Designing a minibinder for the bacterial ATP synthase epsilon chain

The site on the bacterial ATP synthase epsilon chain poses a problem of mixed chemistry. Its strands and loops present nonpolar side chains right beside acidic ones, so a binder must cover the greasy surface without leaving a charge buried and unpaired. All structures and outcomes here come from computation, not from experiment.

Target sequence: MTTTFELKVLSPNRALPSFKARSAVLPGTLGYMTILPDHAAMIAELEAGEVVVEAQGAPAEHFFISGGYVEVDHNRVSVLADVVEKAKDINLAQAEAALSAAQAVLSSLTPDVDVEEANRVLRSAQARVQVARGSSQVKH

Starting binder, 87 residues: PYDEKEYYESIIEALEKAIEIVEDNGDDIEEVRKAIEELIKMIKEDYPEAPIAYLEFLVRRAKRNPKLILRILRWMLRFFRRLLRKA

In silico complex, binder last:
């Protein structure tokens, strides 16, 4: 019985480490999905959101991704993402500033604004702020 | 170790060609696969330190769904265009 799977995060412009994971939670377009060992093969589109990886023998790792794709195949999980940040490394003030800037673009629509891209940037900025804020622990 | 602007321009050109092949041929997945494999070969030869695992992943999965592959290629094109503007 397999208790872990290999998880790789693939970026178009940099190499990222792999994980030996017990579980991964991913922001699918139809809702968050949980991947466990021996999961059936699939490919799915991911939205901007949080990736949570429970590695063997370590606390869960929390990442922001700005969207991408995931493939699951025979205990190998590949997450294709263009922006990957550890939740703890996100500067909340900077993330909130980026959100405000994205909101401003949409509030002053001009003929030269690509509305679909501007909306994508807004959703990514919103998710990044949520991930940075969501790294807080329940009070103990 | 490589000129990022030249690299991004090369990938953008190859992605545009691959997208055109998928749009023009629809189900000719083998032609799309060949185009991306030649891109990877060129990058390995000219830019050996560039991270290409993402492209290799895409090539291995080109057979499954042409519409999905087209969406992924367009997503990558937007990504590299953003990088080129910053370079």
């Amino acid at each position: 019985m397999t208790t872990t799977f290999e998880l790789k995060v693939l970026s178009p412009n940099r190499a990222l480490p792999s994980f030996k994971a017990r579980s991964a939670v991913l922001p699918g377009t139809l809702g968050y999905m949980t991947i466990l060992p021996d999961h059936a093969a699939m490919i799915a589109e991911l939205e901007a959101g949080e990736v949570v990886v429970e590695a063997q023998g370590a606390p869960a790792e929390h990442f922001f991704i700005s969207g991408g794709y995931v493939e699951v195949d025979h205990n190998r999980v590949s997450v294709l993402a263009d922006v990957v940040e550890k939740a703890k490394d996100i500067n909340l003030a900077q993330a909130e500033a980026a959100l405000s800037a994205a909101q401003a673009v949409l509030s002053s629509l001009t003929p030269d604004v690509d509305v679909e891209e501007a909306n994508r940037v807004l959703r990514s900025a919103q998710a990044r702020v949520q991930v940075a804020r969501g790294s807080s622990q329940v009070k103990h | 170790p490589y000129d990022e602007k030249e690299y991004y321009e090369s990938i953008i050109e190859a992605l545009e060609k691959a997208i055109e092949i998928v749009e023009d041929n629809g189900d000719d997945i083998e032609e799309v696969r060949k185009a991306i494999e030649e891109l990877i070969k060129m990058i390995k030869e000219d830019y050996p330190e560039a991270p290409i695992a993402y492209l290799e992943f895409l090539v291995r999965r080109a057979k499954r769904n042409p519409k999905l592959i087209l969406r992924i290629l367009r997503w990558m094109l937007r990504f590299f265009r953003r990088l080129l503007r910053k370079a």

Each candidate is made from, and compared with, the best design so far, called the parent sequence.

1. Pro51Gln + Tyr54Leu + Leu68Asn scores below the parent sequence. In the parent, the binder's loop residue Pro51 rests on target Asn13, Tyr54 in helix 3 covers target Pro12 and Leu80, and Leu68 in helix 4 meets target Ile43 and Tyr69. The candidate cannot be placed reliably. Lost nonpolar surface is a plausible cause, though no one mutation can be blamed.

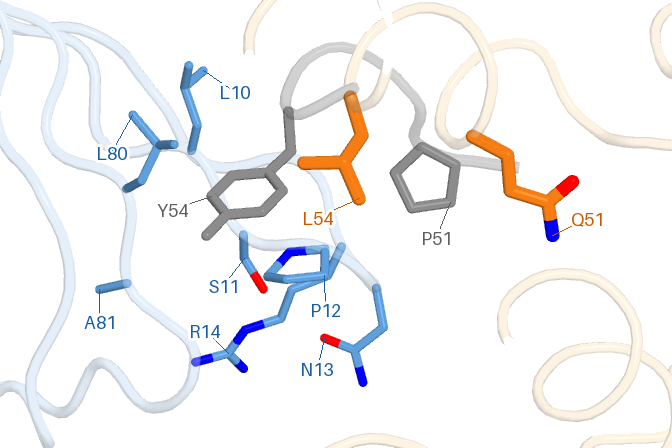
Tyr54Leu and Pro51Gln laid onto the earlier pose near target Pro12, Asn13 and Leu80, with old side chains gray, new ones orange and target residues blue. The close-ups each come from a single predicted structure, whose polar contacts are dashed; the text counts only contacts that most of the models share.

2. Lys67Arg + Ile72Leu + Phe79Tyr, all in helix 4, is predicted to be neutral and is not kept. Binder position 67 makes no lasting contact either way, and Leu72 lies against target Tyr69 as the isoleucine does. Tyr79 retains target Pro12 and Asp82 but lets go of Asn13. These conservative swaps seem tolerated together.

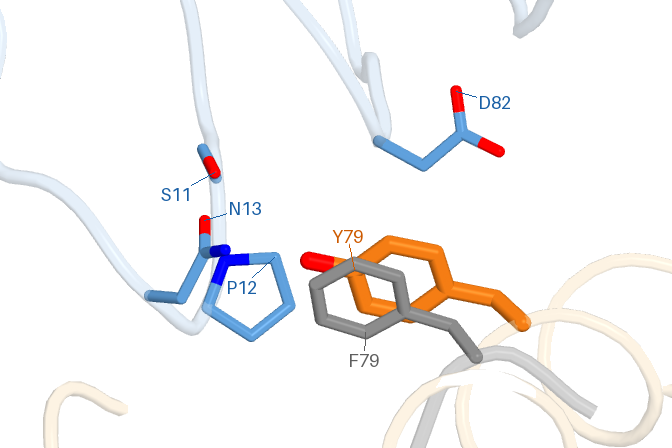
Phe79Tyr beside target Pro12, Asn13 and Asp82.

3. Ala50Asn + Trp75Ile comes out behind in the prediction. Binder Ala50, in a loop, has no regular partner, whereas Trp75 in helix 4 spreads across target Gly68, Tyr69, Leu80, Ala81 and Asp82. No trustworthy pose emerges, probably because a short, branched isoleucine cannot replace the broad indole ring.

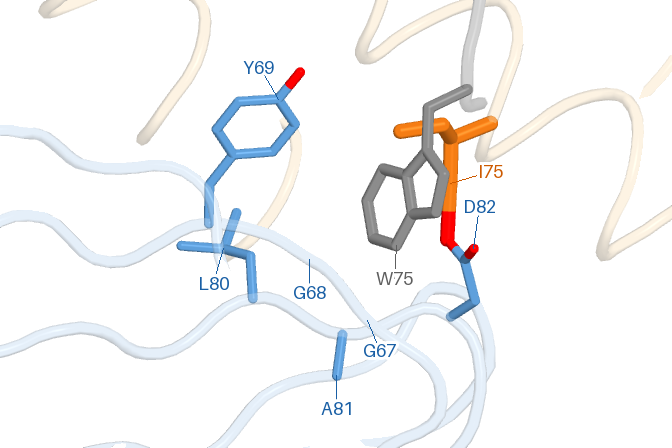
Trp75Ile with target Gly68, Tyr69, Leu80, Ala81 and Asp82.

4. Tyr54Phe + Arg61Gln scores about level with the parent sequence, which stays. The pose shifts: binder Phe54 leaves target Pro12 and Leu80 for Glu71, packing against it and hydrogen-bonding through the backbone. Gln61 in helix 3 gives up the arginine's salt bridge to target Glu71. Binder Leu83 gains target Pro12, while binder Leu68 and Trp75 shed contacts, so gains and losses may cancel.

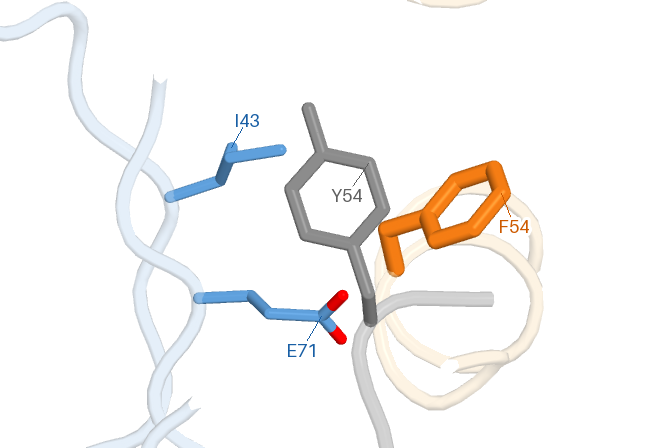
Tyr54Phe near target Ile43 and Glu71, with the old binder laid onto the new pose.

5. With Tyr54Lys + Phe79Tyr, predicted binding is weaker. Both original rings touch target Pro12, and the candidate has no dependable pose. Since binder Tyr79 is tolerated in candidate 2, suspicion falls on Lys54, which would bring a charge to the nonpolar surface of target Pro12 and Leu80.

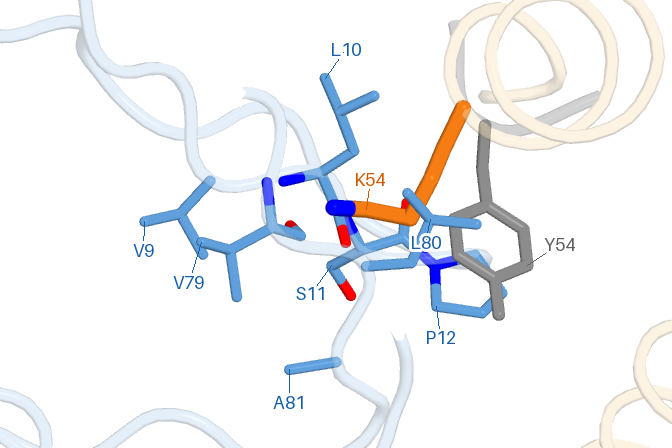
Tyr54Lys laid onto the earlier pose near target Leu10, Pro12 and Leu80.

6. Pro51Ser + Arg71Glu is predicted to be deleterious. Binder Arg71 in helix 4 forms a salt bridge with target Glu45, so reversing its charge could turn attraction into repulsion. Serine may also loosen the binder loop that meets target Asn13. The pose is too uncertain to confirm either idea.

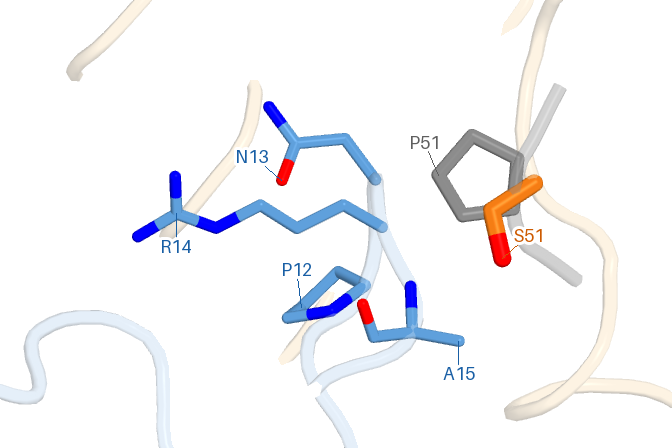
Pro51Ser beside target Pro12, Asn13 and Arg14.

7. Predicted affinity is lower for Pro51Trp + Arg71Val + Arg78Tyr, and the placement is again unreliable. Valine cannot maintain the salt bridge to target Glu45, and tryptophan may be too bulky beside target Asn13. Binder Arg78 in helix 4 has no stable target contact to lose.

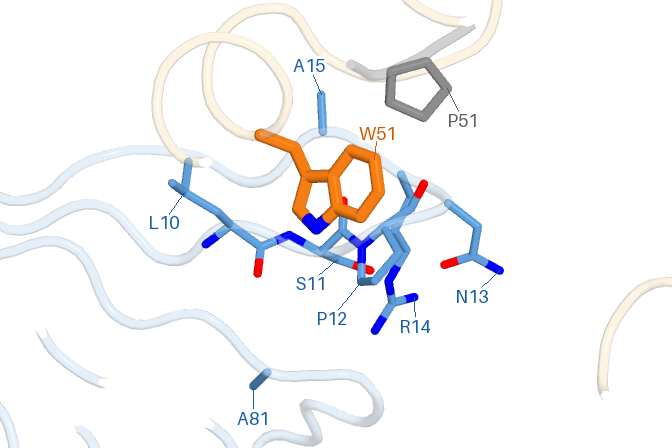
Pro51Trp laid onto the earlier pose near target Pro12, Asn13 and Arg14.

8. Pro51Leu + Phe79Arg + Arg82Met scores below the parent sequence, without a credible pose. The mutations remove the proline on target Asn13, the ring on target Pro12, and the helix 4 salt bridge from binder Arg82 to target Asp82. Arg79 might in principle pair with that aspartate, but nothing suggests it compensates.

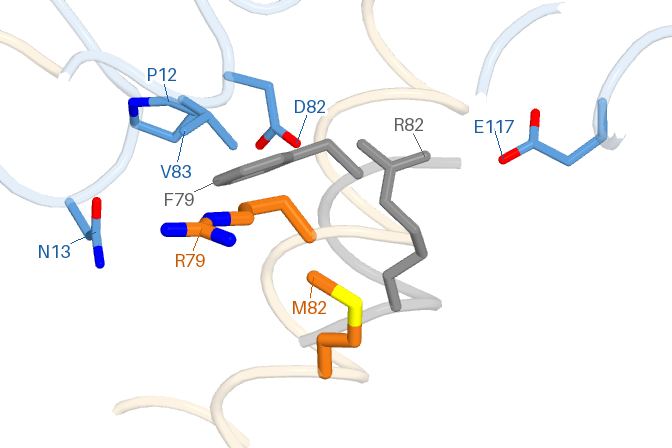
Phe79Arg and Arg82Met near target Pro12, Asn13 and Asp82.

9. Arg78Gln + Phe79Met + Phe80Met comes out ahead in the prediction and becomes the parent sequence. Binder position 78 remains free of steady contacts. Both helix 4 methionines keep hold of target Pro12, and Met79 retains target Asp82 while losing Asn13. Binder Tyr7 gains a hydrogen bond to the backbone of target Pro12 and binder Leu83 now packs against that proline, although binder Leu68 loses target Tyr69. Flexible methionines may let the binder settle more closely around the target's loop.

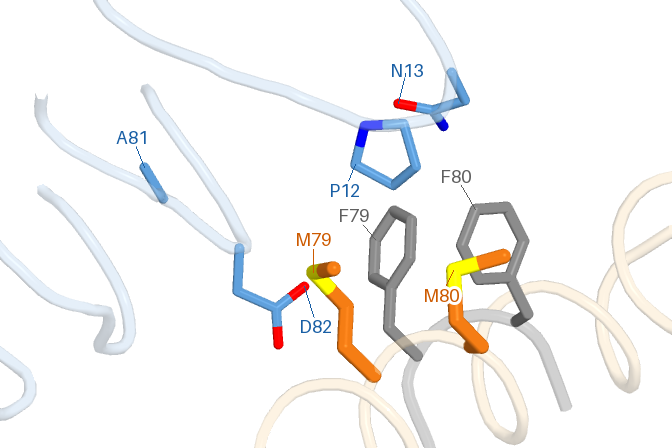
Phe79Met and Phe80Met around target Pro12, Asn13 and Asp82.

10. Ile72Val + Met79Tyr scores far below the new parent sequence and yields no reliable pose. Valine shortens the side chain lying on target Tyr69, and tyrosine puts a rigid ring back between target Pro12 and Asp82. Binder Tyr79 is tolerated in candidate 2, so the cause may be the valine, the changed surroundings, or both.

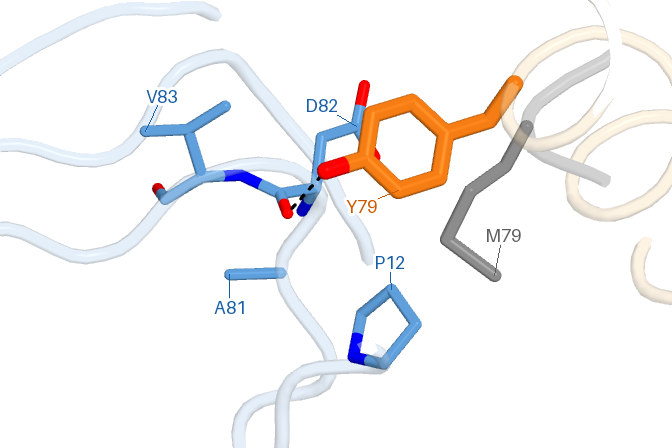
Met79Tyr with target Pro12, Ala81 and Asp82.

11. For Pro51Val + Tyr54Trp, predicted binding is weaker. Binder Val51 touches target Pro12, as Pro51 does in this parent. Trp54 keeps the tyrosine's contacts with target Ser11 and Pro12, adds Leu10, Leu80 and Ala81, and hydrogen-bonds to the Leu10 backbone. Binder Ala53 and Arg61 gain target Leu10 and Asp73 respectively, while binder Phe57 loses Leu10. The richer contacts do not explain the decline.

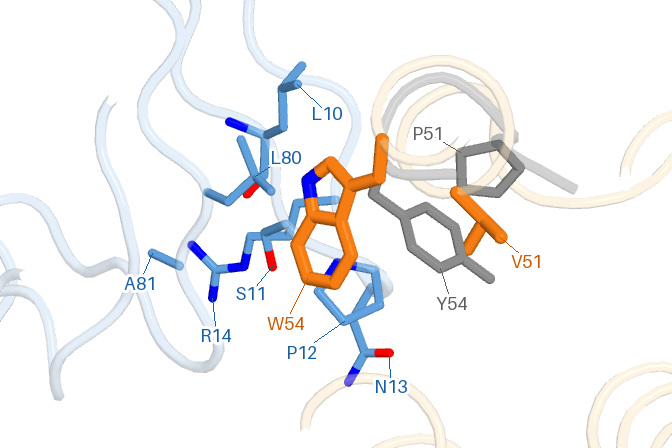
Tyr54Trp and Pro51Val near target Leu10, Ser11, Pro12 and Leu80.

12. Phe57Val + Met80Pro comes out behind in the prediction. In helix 3, binder Phe57 reaches target Leu10, Glu71 and Leu80, but valine reaches only Glu71. Binder Pro80 loses the methionine's contact with target Pro12. Proline also lacks the backbone NH that a helix needs, so it may distort helix 4.

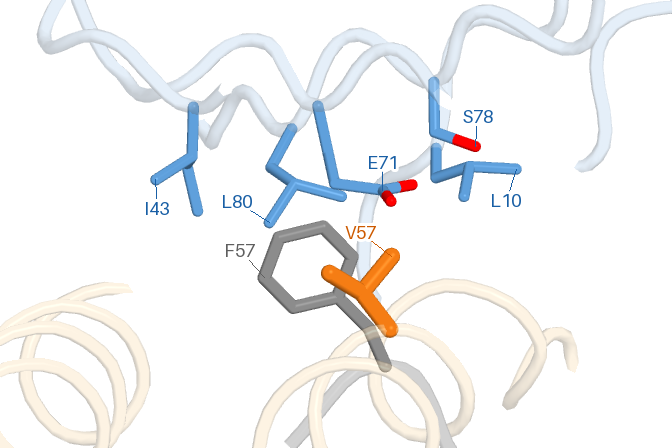
Phe57Val facing target Leu10, Glu71 and Leu80.

13. Tyr54Phe + Gln78Arg is predicted to be beneficial, and both mutations carry forward. The restored binder Arg78 still has no steady partner. Phe54 holds target Ser11 and Pro12 and adds Leu10 and Leu80, while binder Phe57 gains target Tyr69. Dropping the hydroxyl plausibly lets the ring sit better among nonpolar side chains. Its different placement in candidate 4 suggests that the neighbors matter.

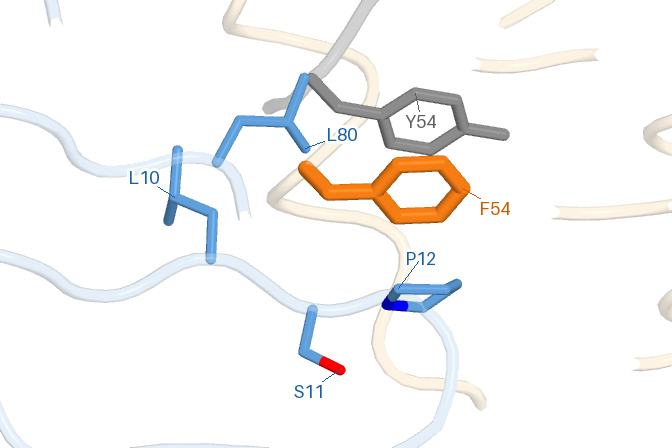
Tyr54Phe against target Leu10, Ser11, Pro12 and Leu80.

14. Predicted affinity is much lower with Arg60Asn + Arg82Trp, and no convincing pose is found. In the parent, binder Arg60 in helix 3 pairs with target Glu71. Binder Arg82 pairs with target Asp82 and packs against target Arg120 despite their like charges. Losing both salt bridges probably outweighs any relief from that repulsion.

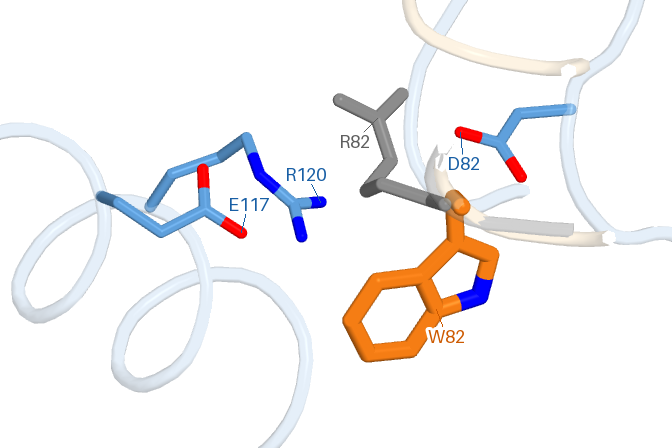
Arg82Trp laid onto the earlier pose near target Asp82, Glu117 and Arg120.

15. Phe57Val + Arg61Gln scores above the parent sequence and replaces it. Binder Val57 keeps target Glu71 and Leu80 but releases Leu10, Tyr69 and Ser78. Gln61 stays on target Ile43 and exchanges the salt bridge to Glu71 for a hydrogen bond. Binder Tyr8 gains target Asn13, while binder Phe54 and Trp75 lose some contacts. With binder Arg60 available to pair with target Glu71, smaller neighbors may simply fit better. This result also points to Pro80 as the likelier problem in candidate 12.

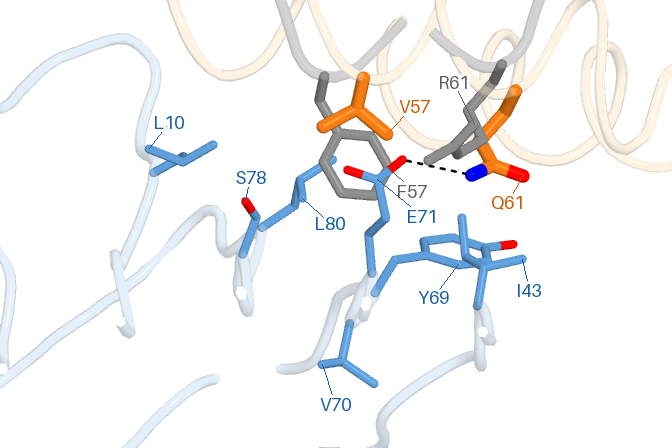
Phe57Val and Arg61Gln near target Ile43, Tyr69, Glu71 and Leu80.

16. Predicted binding is stronger with Leu68Thr + Ile72Leu, which becomes the parent sequence. Binder Leu68 only grazes target Ile43, and threonine makes no persistent contact. Leu72 keeps target Tyr69 but loses Ile43. The contacts do not account for the gain, though leucine generally suits a helix better than isoleucine does.

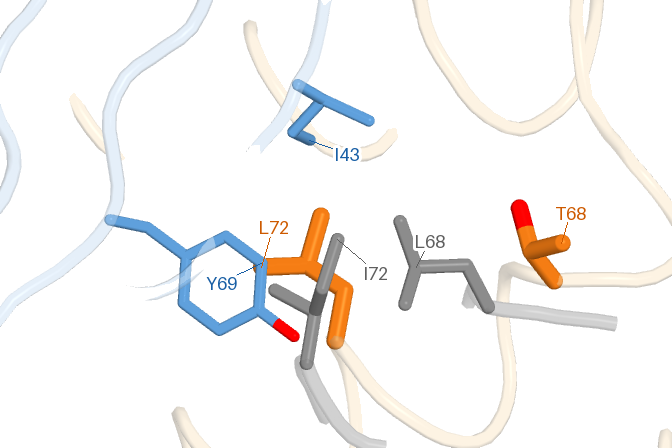
Ile72Leu and Leu68Thr beside target Ile43 and Tyr69.

17. Ala50Asn + Trp75Ile, applied to this parent sequence, comes out far behind in the prediction. Binder Trp75 spans target Glu45, Gly68, Tyr69 and Leu80, whereas isoleucine keeps only Tyr69. Binder Asn50 just brushes target Pro12 and Asn13. New contacts from binder Tyr8 to target Asn13 and binder Met79 to target Ala81 do not compensate. As in candidate 3, losing the indole is the likely cause.

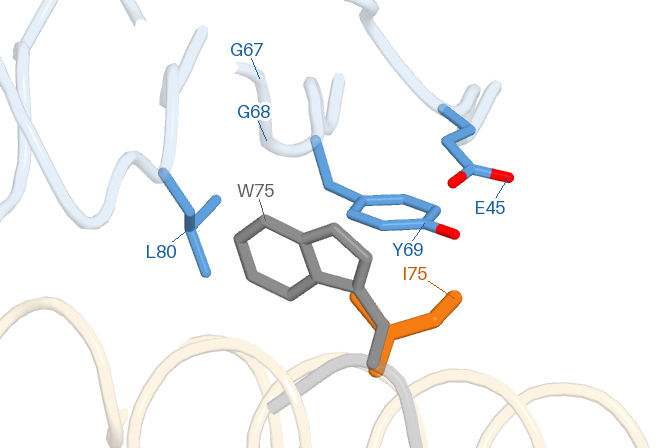
Trp75Ile with target Glu45, Gly68, Tyr69 and Leu80.

The best design is candidate 16, which scores far above the start and has a confidently predicted interface. Relative to the start, it carries Tyr54Phe + Phe57Val + Arg61Gln + Leu68Thr + Ile72Leu + Phe79Met + Phe80Met.

Final binder: PYDEKEYYESIIEALEKAIEIVEDNGDDIEEVRKAIEELIKMIKEDYPEAPIAFLEVLVRQAKRNPKTILRLLRWMLRMMRRLLRKA

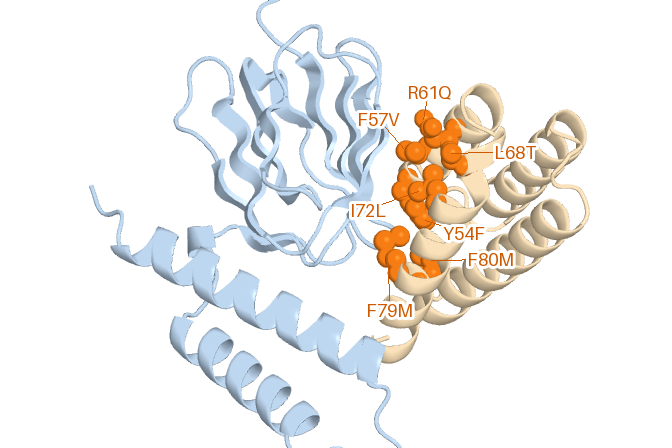
The final complex, with the target pale blue, the binder pale orange and side chains that differ from the start as orange spheres.

The predictions favor a close-fitting nonpolar collar around target Pro12, made of binder Pro51, Phe54, Met79, Met80 and Leu83, with binder Tyr7 hydrogen-bonding to the proline's backbone. Over the target's strands, they favor a broad aromatic at binder position 75, leucine at 72 against target Tyr69, and a compact valine at 57 together with a neutral hydrogen-bonding glutamine at 61. In the final model, arginines meet the acidic rim: binder Arg60, Arg64, Arg82 and Arg85 pair with target Glu71, Asp73, Asp82 and Glu117, respectively.

The predictions disfavor shrinking binder Trp75, replacing binder Pro51, placing charge at binder positions 54 or 79, putting proline at 80, and removing binder Arg60, Arg71 or Arg82. Because the mutations always come in groups, each of these assignments is an inference. Added bulk and extra contacts do not by themselves bring stronger predicted binding.